The target is a toxin from Alphaproteobacteria, with this sequence: MPASNLTAYRLTPAAQCDLEDIWLYTAQTWSMAQADRYTDIIEDTFDRLLFMPEMARERPEFDPPVRIHPSSRHLIIYRVEQDQLIILRVLGAGQDWQTILRAADQ

The starting design is an antibody Fv: VH: QVQLKESGPGLVAPSQSLSITCTVSGFSVSARSVHWVRQPPGKGLEWLGVIWADGLLLYNSALMSRLSINRDNSKSQVFLKLNSLQTDDTAIYYCARDKPGHFGSFAYWGQGTLVTVSA VL: DIQMTQSPASLSASVGETVTITCRASENVGLLLAWYQHKQGKSPQLLVYNANNLAEGVPSRFSGSGSGTQFSLKINSLQPEDFGSYYCQHSRNIPLTFGGGTKLEIK

Modelled complex:
């Protein structure tokens, strides 16, 4: 399993908003406890991506290329730049994430 | 508040199996990684393995053939099983959790449980 | 596996002194190094993560430094509660490994 030199991950403002929206929706729909648990799952996935950043392939159909890894009902969109792991978006797997990501490329 | 507590058998005979339970509170065992670490008497700390939120298991290769980690979210528990015990498996066993964002930096530890493997 | 070599294995010092414990990794671990305090009968306590960041609640008299293969833990103005064992540990790859420890005794 490839080793990583990365010490931390960083969320873009858009990814931070994505997480806040996920927490709020989950809390309103089920409970604050469920929202905390769900965001814990997503953050545990961030930690694994930091440890093994190349476990998802680069997607050259996006410019610049991104990597996409699932976490529960969401997809984590990320990239490694200048020895940093950058979380670009956290999008619902049922959303039209391909269109969302292509629009951001523009 | 994140808390972890180990419970184990105390004394176990060689060639038997060891089972240790880590009971947690303040987080879900299916939502955060949990590690196992041991310390033989008079020796240093040894990392044993981790279970990730999604169930991925990574083990110390030195123990991999004898070691298994499982969990039960409904009981807030993570389990360590070590088969074919030898006397040098005598140690204090800990469960631990990472500082969020810093895999492998153990900010939360249980109190530890001593297991003695003796004929 | 990456081996972590700590020195000294044991150390005696007086309250108020400054001590330094060193840790060498057999391979480059970047900044992926943690320090722990472990008092007998207690669980380990994280002191430093990522080589030079103090963990929450750790007194500022503790500091970590280094990168790559050479690391140090420094304790300024040693206090009676600082006696115990200290361990370094890398998290670059599997297995995570610890140094052999340094036992700090207060004179």
């Amino acid at each position: 399993m490839p080793a990583s030199n990365l010490t931390a991950y960083r969320l873009t403002p858009a990814a931070q908003c994505d997480l806040e929206d996920i927490w709020l929706y989950t809390a309103q729909t089920w409970s604050m406890a469920q929202a905390d648990r769900y965001t814990d799952i997503i953050e545990d996935t961030f930690d694994r991506l930091l440890f093994m950043p190349e476990m998802a392939r680069e997607r050259p159909e996006f410019d610049p290329p991104v990597r996409i890894h699932p976490s529960s009902r969401h997809l984590i969109i990320y990239r490694v730049e200048q020895d940093q792991l950058i979380i670009l978006r956290v999008l619902g797997a049922g959303q039209d994430w391909q269109t969302i990501l292509r629009a951001a490329d523009q | 508040q994140v808390q972890l507590k180990e419970s184990g058998p105390g004394l176990v005979a060689p060639s038997q199996s060891l089972s240790i339970t880590c009971t947690v509170s303040g987080f879900s065992v299916s939502a955060r990684s949990v590690h196992w670490v041991r310390q033989p008497p008079g020796k240093g700390l040894e990392w044993l393995g981790v279970i990730w939120a999604d169930g991925l298991l990574l083990y110390n290769s030195a123990l991999m053939s004898r070691l298994s980690i499982n969990r039960d979210n409904s009981k807030s528990q993570v389990f360590l099983k070590l088969n074919s015990l030898q006397t040098d498996d005598t140690a204090i066993y800990y469960c631990a959790r990472d500082k969020p964002g810093h895999f492998g930096s153990f900010a939360y530890w249980g109190q530890g449980t001593l297991v003695t493997v003796s004929a | 596996d990456i081996q972590m070599t700590q020195s000294p294995a044991s150390l005696s010092a007086s309250v108020g002194e400054t001590v330094t414990i060193t840790c060498r990794a057999s391979e480059n671990v970047g900044l992926l190094l943690a320090w722990y305090q472990h008092k007998q009968g207690k669980s380990p306590q994280l002191l430093v993560y990522n080589a030079n960041n103090l963990a929450e609640g750790v007194p500022s008299r503790f500091s970590g430094s280094g990168s790559g293969t050479q690391f140090s833990l420094k304790i300024n103005s040693l206090q009676p509660e600082d006696f115990g064992s200290y361990y370094c540990q890398h998290s670059r790859n599997i297995p995570l490994t610890f140094g052999g420890g340094t036992k700090l005794e207060i004179k």

The site centres on a helical stretch of the target, running from R37 past the acidic D40, E43, D44 and D47 to R48 and the hydrophobic L50 and F51. It also takes in the N-terminal segment around N5 and T7.

Numbering is sequential along each chain and follows no antibody scheme. Residues without a heavy-chain or light-chain label belong to the target. All structures and changes in binding are computed predictions, with nothing measured in the lab.

## Trial 1

Heavy-chain S28A/S30T/L57T replaces two serines that hydrogen-bond to R37 and a leucine with no lasting target contact. The modelled interaction gets weaker, so the starting design stays. Heavy-chain T30 keeps its hydrogen bond, but heavy-chain A28 only rests against R37, and the side chain of heavy-chain S33 loses its bond to D44. These polar losses may explain the decline.

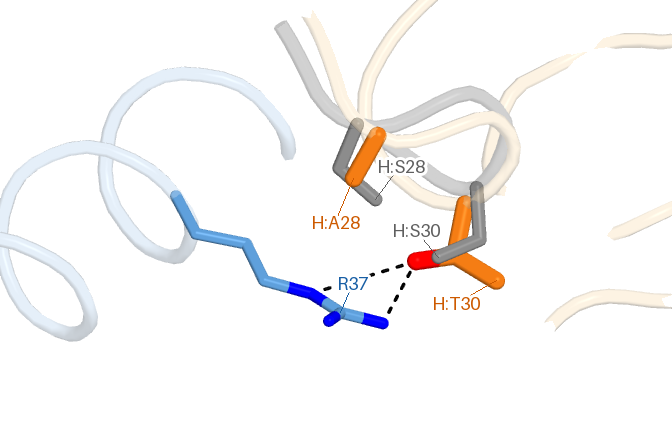
Heavy-chain S28A/S30T beside R37, with old side chains gray, new ones orange and target residues blue. Throughout, dashed lines are the polar contacts of just the one model drawn; a bond that most other predictions lack is treated as absent in the text.

## Trial 2

Heavy-chain F27Y/S33E comes with light-chain L31T. The phenylalanine has no steady contact, the serine hydrogen-bonds to D44, and the leucine lies against T7. The set is predicted to weaken binding greatly and is dropped. The antibody cannot be placed reliably, perhaps because glutamate is too large for the serine's place beside D44.

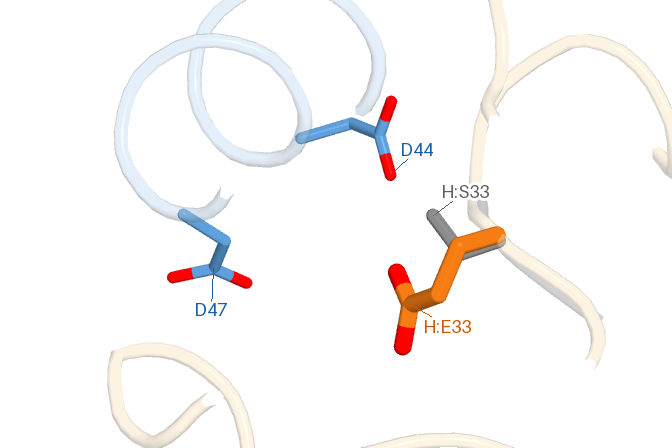
Heavy-chain S33E with target D44 and D47.

## Trial 3

Heavy-chain V29H/A31M joins light-chain N93T. The valine has no stable contact, the alanine sits against D40, and the asparagine grazes A3 and F51. The modelled interaction gets stronger, making this the best design so far.

Heavy-chain M31 now spans R37, D40 and I41, and heavy-chain R32 gains a salt bridge to D47. The other new residues make little or no contact, so methionine's longer reach along the helix is a plausible cause, though it is not tested alone.

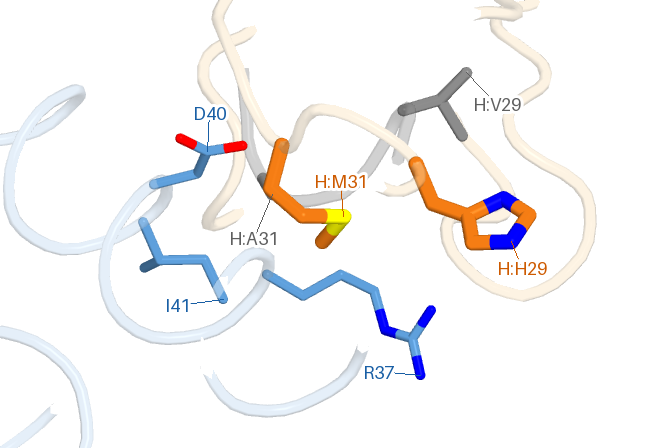
Heavy-chain V29H/A31M with target R37, D40 and I41.

## Trial 4

Heavy-chain S33D/A53F/L56N changes a serine and an alanine whose backbones hydrogen-bond to D44, plus a leucine lying against R48. Predicted binding is much weaker, and the set is discarded. No dependable pose emerges. An added acid and a bulky ring may both disturb the close fit around D44.

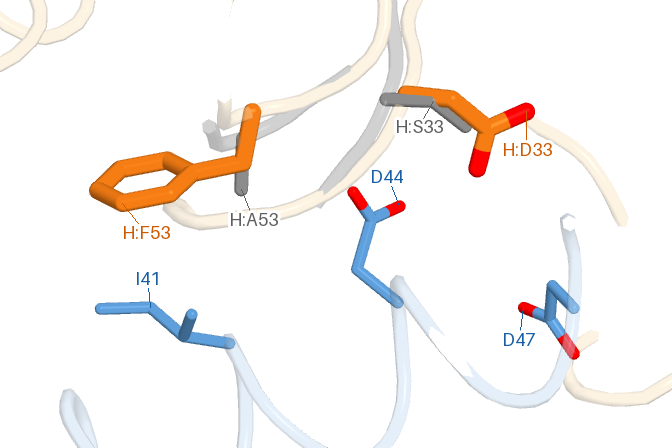
Heavy-chain S33D/A53F with target I41, D44 and D47.

## Trial 5

Heavy-chain G101R accompanies light-chain L32R/S91F. The glycine's backbone bonds to D47, the leucine covers N5 and T7, and the serine brushes F51. These replacements are predicted to strengthen binding, and all carry forward.

Heavy-chain R101 keeps the D47 bond and reaches Y9, packing against it and bonding to its backbone. Light-chain R32 hydrogen-bonds to the backbones of S4, L6, L50 and F51, while light-chain F91 remains marginal. The gain probably comes from the arginines, whose long side chains can donate hydrogen bonds to exposed carbonyls.

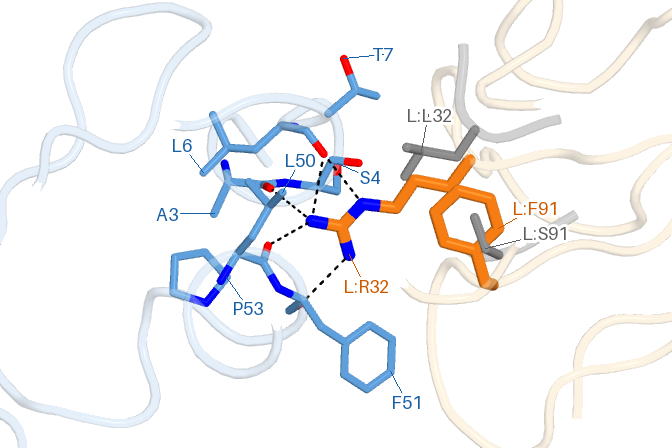
Light-chain L32R/S91F with target S4, L6, L50 and F51.

## Trial 6

Heavy-chain L58G/F103A is paired with light-chain F91W. The leucine contacts M52, while heavy-chain F103 packs against F51 and light-chain F91 just reaches it. Predicted binding is essentially unchanged, so the trial 5 design stays.

The glycine gives up M52, but heavy-chain A103 touches D47 and F51, and light-chain W91 spreads over T7, L50 and F51. The larger ring may make up for packing lost elsewhere.

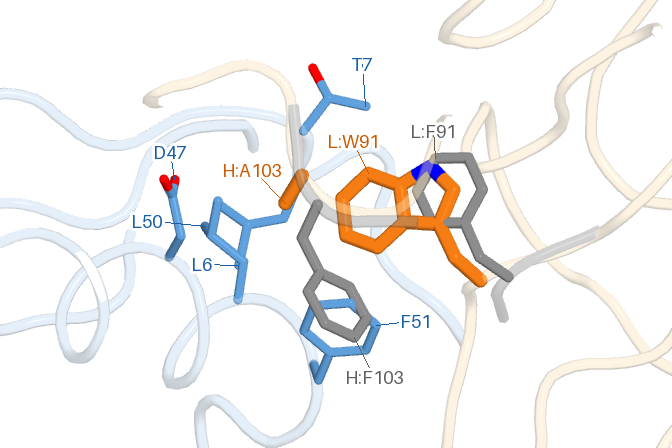
Light-chain F91W and heavy-chain F103A with target T7, D47, L50 and F51.

## Trial 7

Heavy-chain D54K/F103E and light-chain G30R replace an aspartate salt-bridged to R48, a phenylalanine against F51 and a glycine grazing N5. The modelled interaction gets far weaker, and none is kept. With no reliable pose, the reason is conjecture: lysine would face the positive R48, and glutamate would bring charge to a hydrophobic patch near D47.

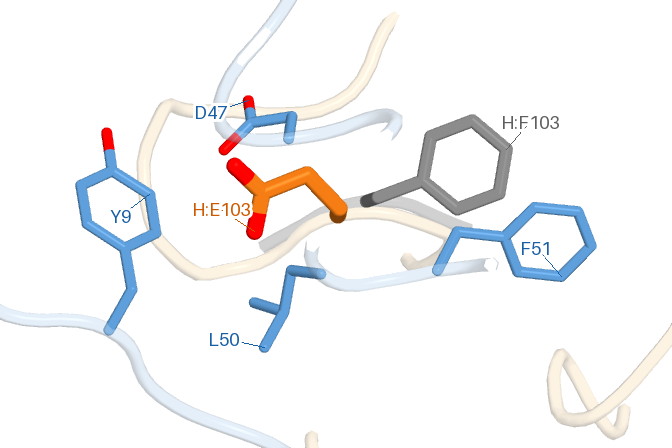
Heavy-chain F103E laid onto the earlier design's pose, with target Y9, D47, L50 and F51.

## Trial 8

Heavy-chain H29N comes with light-chain R32M/R92Y. The histidine skims D40, light-chain R32 bonds to the backbones of S4, L6, L50 and F51, and light-chain R92 rests on S4. This combination is predicted to weaken binding sharply and is set aside.

Light-chain M32 only packs against N5, and heavy-chain R101 loses its D47 bond, although light-chain Y92 picks up P2 and A3. Methionine's side chain cannot donate the arginine's hydrogen bonds, which is probably the main cost.

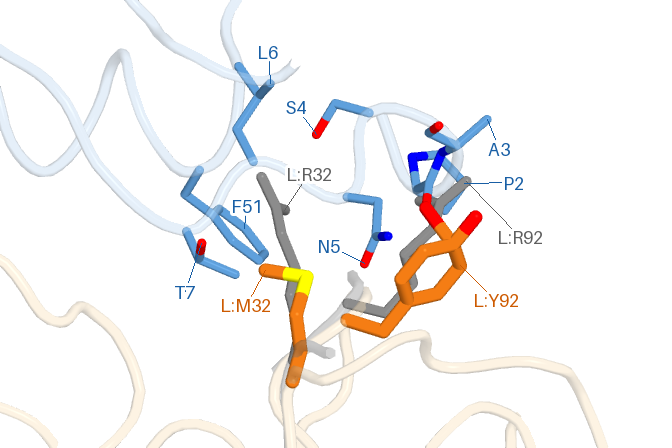
Light-chain R32M/R92Y with target P2 through T7 and F51.

## Trial 9

In heavy-chain H29V/S33K with light-chain F91Y, the outgoing serine has a backbone bond to D44, while the histidine and phenylalanine lightly touch D40 and F51, respectively. A large drop in predicted binding rules the set out, and the antibody's placement is uncertain. Lysine's charge should suit this acidic surface, so limited room at heavy-chain 33 is a possible explanation.

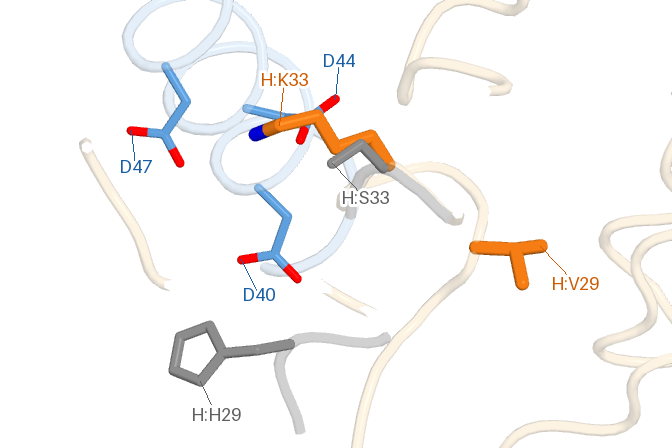
Heavy-chain H29V/S33K laid onto the earlier design's pose, with target D40, D44 and D47.

## Trial 10

Heavy-chain S30T and light-chain L31S/R92M change a serine grazing D40, a leucine grazing T7 and an arginine against S4. The modelled interaction holds about level, and the trial 5 design remains. The threonine and new serine stay peripheral, and light-chain M92 covers S4 and N5. These positions seem tolerant, perhaps because they supply only light contact.

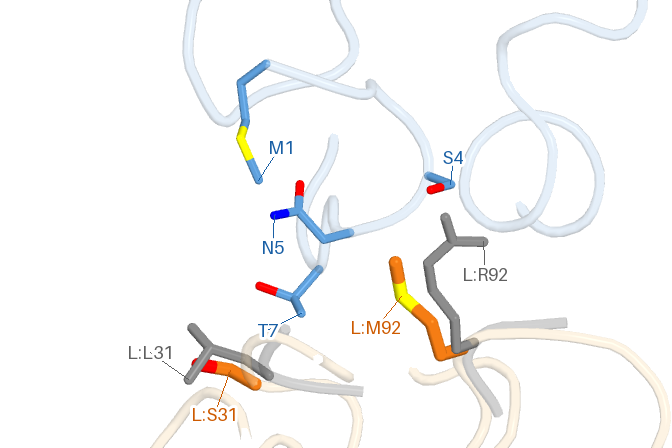
Light-chain L31S/R92M with target S4, N5 and T7.

## Trial 11

Heavy-chain A53P is combined with light-chain R32H/I94Y. The alanine fits against I41 and bonds to D44, the arginine links the target's N-terminal segment to its helix, and the isoleucine contacts F51. Binding is predicted to weaken greatly, so the set is dropped.

There is no trustworthy pose to inspect. Proline lacks a backbone NH and histidine lacks arginine's reach, so either could break hydrogen bonds.

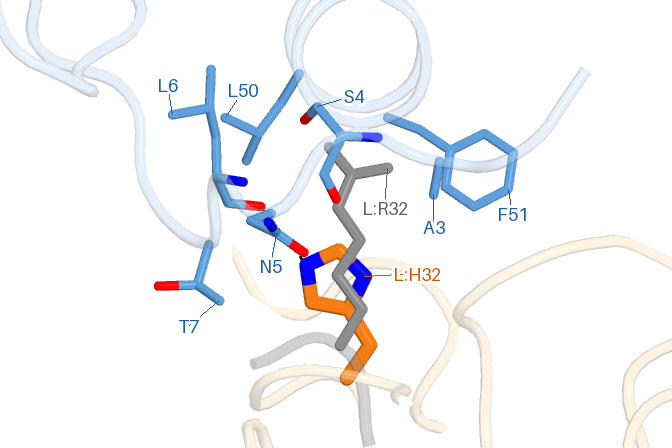
Light-chain R32H with target S4, L6, L50 and F51.

## Trial 12

Heavy-chain A53F/L56I and light-chain I94V alter the alanine against I41 and D44, the leucine on R48 and the isoleucine on F51. The modelled interaction gets much weaker, and nothing carries forward.

The new residues keep most contacts, but heavy-chain F53 stops packing against D44, and heavy-chain M31 loses its packing on D40 and I41. Since the other replacements are conservative, crowding by the ring is the likeliest cause.

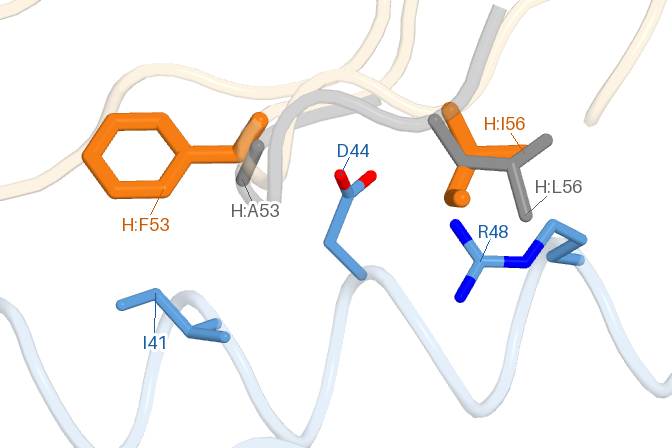
Heavy-chain A53F/L56I with target I41, D44 and R48.

## Trial 13

Heavy-chain R32F/F103I joins light-chain F91Y. The arginine forms salt bridges with D44 and D47, and both phenylalanines meet F51, the light-chain one only faintly. Predicted binding falls steeply, leaving the best design so far unchanged.

The pose shifts, heavy-chain F32 finds no steady partner, and heavy-chain S33 loses its D44 bond. Heavy-chain I103 and R101 gain contacts with D47, but these apparently cannot make up for removing a positive charge from the acidic patch.

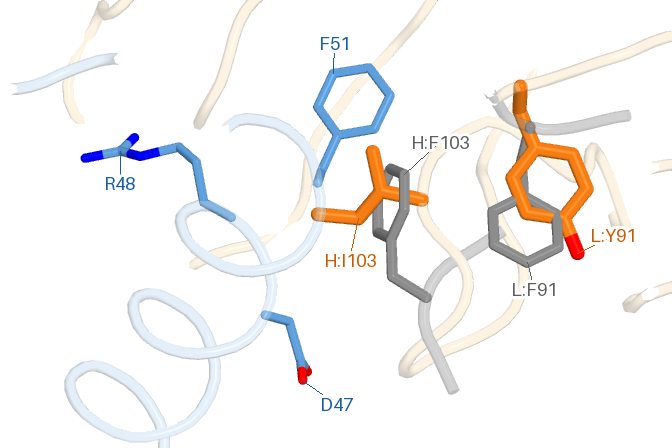
Heavy-chain F103I and light-chain F91Y with target D47, R48 and F51.

## Trial 14

Heavy-chain S30I/D98N comes with light-chain I94V. The serine brushes D40, the aspartate sits near the similarly charged D47, and the isoleucine rests on F51. The replacements are predicted to strengthen binding, giving a new best design so far.

Heavy-chain H29 and I30 make backbone bonds to D40, and heavy-chain R32 moves its salt bridges to D40 and E43. Light-chain V94 retains F51. The neutral heavy-chain N98 plausibly relieves repulsion from D47, though its share of the gain is not isolated.

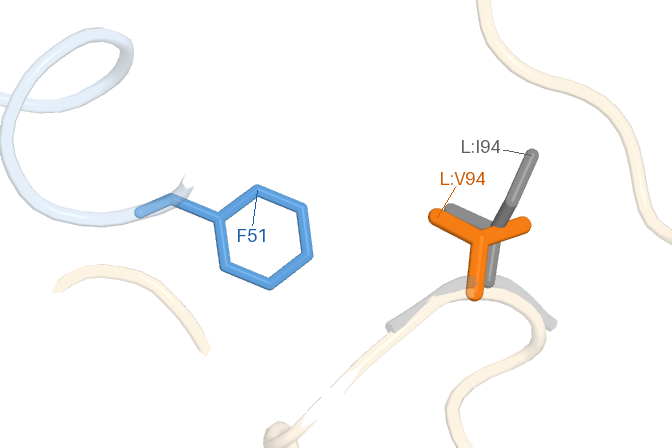
Light-chain I94V with target F51.

## Trial 15

Heavy-chain R32K/A53K/L58V replaces the arginine paired with D40 and E43, the alanine against I41 and D44, and the leucine on M52. The modelled interaction gets far weaker, so the trial 14 design stays. No convincing pose is found. Lysine may be too long for the alanine's space, and it offers fewer hydrogen bonds than arginine.

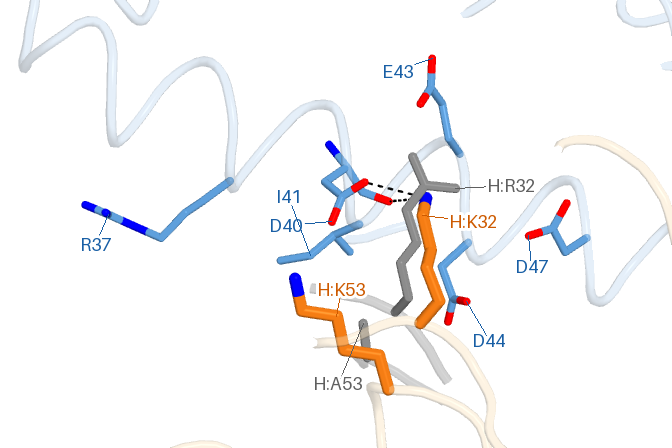
Heavy-chain R32K/A53K with target D40, I41, E43 and D44.

## Trial 16

Heavy-chain L58F/R101K accompanies light-chain F91Y. The leucine touches M52, the arginine bonds to Y9 and D47, and the phenylalanine skims F51. The set is predicted to weaken binding and is not kept. Most contacts survive, but heavy-chain K101 lies against Y9 without bonding to its backbone, suggesting that arginine's guanidinium group matters here.

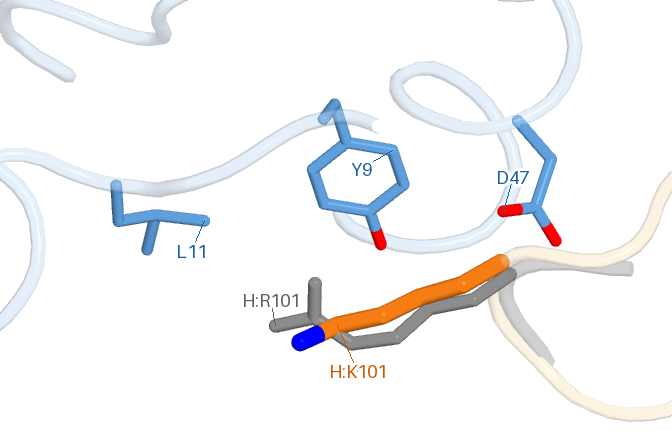
Heavy-chain R101K with target Y9, L11 and D47.

## Trial 17

Heavy-chain W52R/L56N and light-chain R92W change a tryptophan covering D44, R48 and F51, a leucine on R48 and an arginine on S4. Predicted binding is much weaker, and the set is discarded. The pose is unresolved, but losing the broad ring and placing a positive charge beside R48 could both contribute.

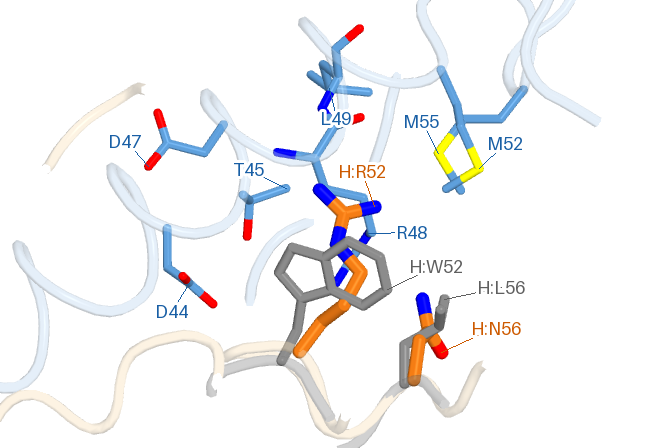
Heavy-chain W52R/L56N laid onto the earlier design's pose, with target D44, D47, R48 and M52.

## Trial 18

Heavy-chain A53V/D54W/L56E replaces the alanine against I41 and D44, along with the aspartate and leucine that hold R48. The modelled interaction weakens greatly, and the set is dropped. Without a credible pose the cause is uncertain, though valine may crowd the helix and tryptophan cannot keep the salt bridge.

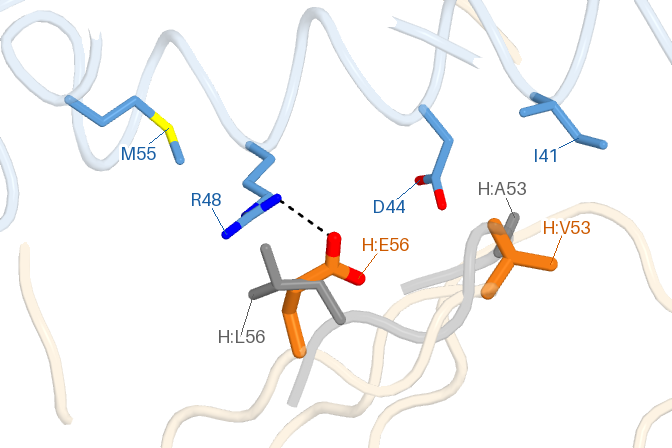
Heavy-chain A53V/L56E with target I41, D44, R48 and M55.

## The final design

The overall best comes from trial 14 and is predicted to bind far more strongly than the start. It carries heavy-chain V29H/S30I/A31M/D98N/G101R and light-chain L32R/S91F/N93T/I94V.

Its sequence: VH: QVQLKESGPGLVAPSQSLSITCTVSGFSHIMRSVHWVRQPPGKGLEWLGVIWADGLLLYNSALMSRLSINRDNSKSQVFLKLNSLQTDDTAIYYCARNKPRHFGSFAYWGQGTLVTVSA VL: DIQMTQSPASLSASVGETVTITCRASENVGLRLAWYQHKQGKSPQLLVYNANNLAEGVPSRFSGSGSGTQFSLKINSLQPEDFGSYYCQHFRTVPLTFGGGTKLEIK

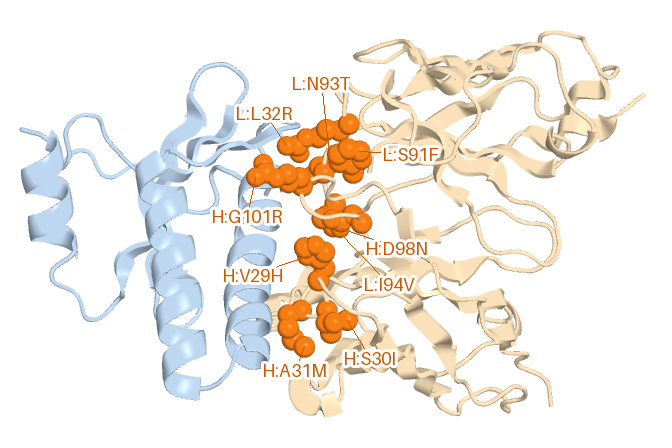
The final complex, with the target pale blue, the binder pale orange and side chains that differ from the start as orange spheres.

## What this target wants

Because replacements come in groups, preferences at single positions are inferences. Along the acidic helix, the predictions favor arginine at heavy-chain 32, methionine at heavy-chain 31 and a neutral residue at heavy-chain 98. They also favor the small heavy-chain S33 and A53, whose backbones bond to D44.

Around R48, the preferred arrangement is an acid at heavy-chain 54 with packing from heavy-chain W52 and L56. F51 suits hydrophobic partners such as heavy-chain F103 and light-chain V94, with some freedom in size. Arginines at heavy-chain 101 and light-chain 32 are favored for reaching the target's backbone.

The predictions argue against enlarging heavy-chain 33 or 53, replacing the arginines at heavy-chain 32 and 101 or light-chain 32, and adding positive charge beside R48 or negative charge near D47 and F51.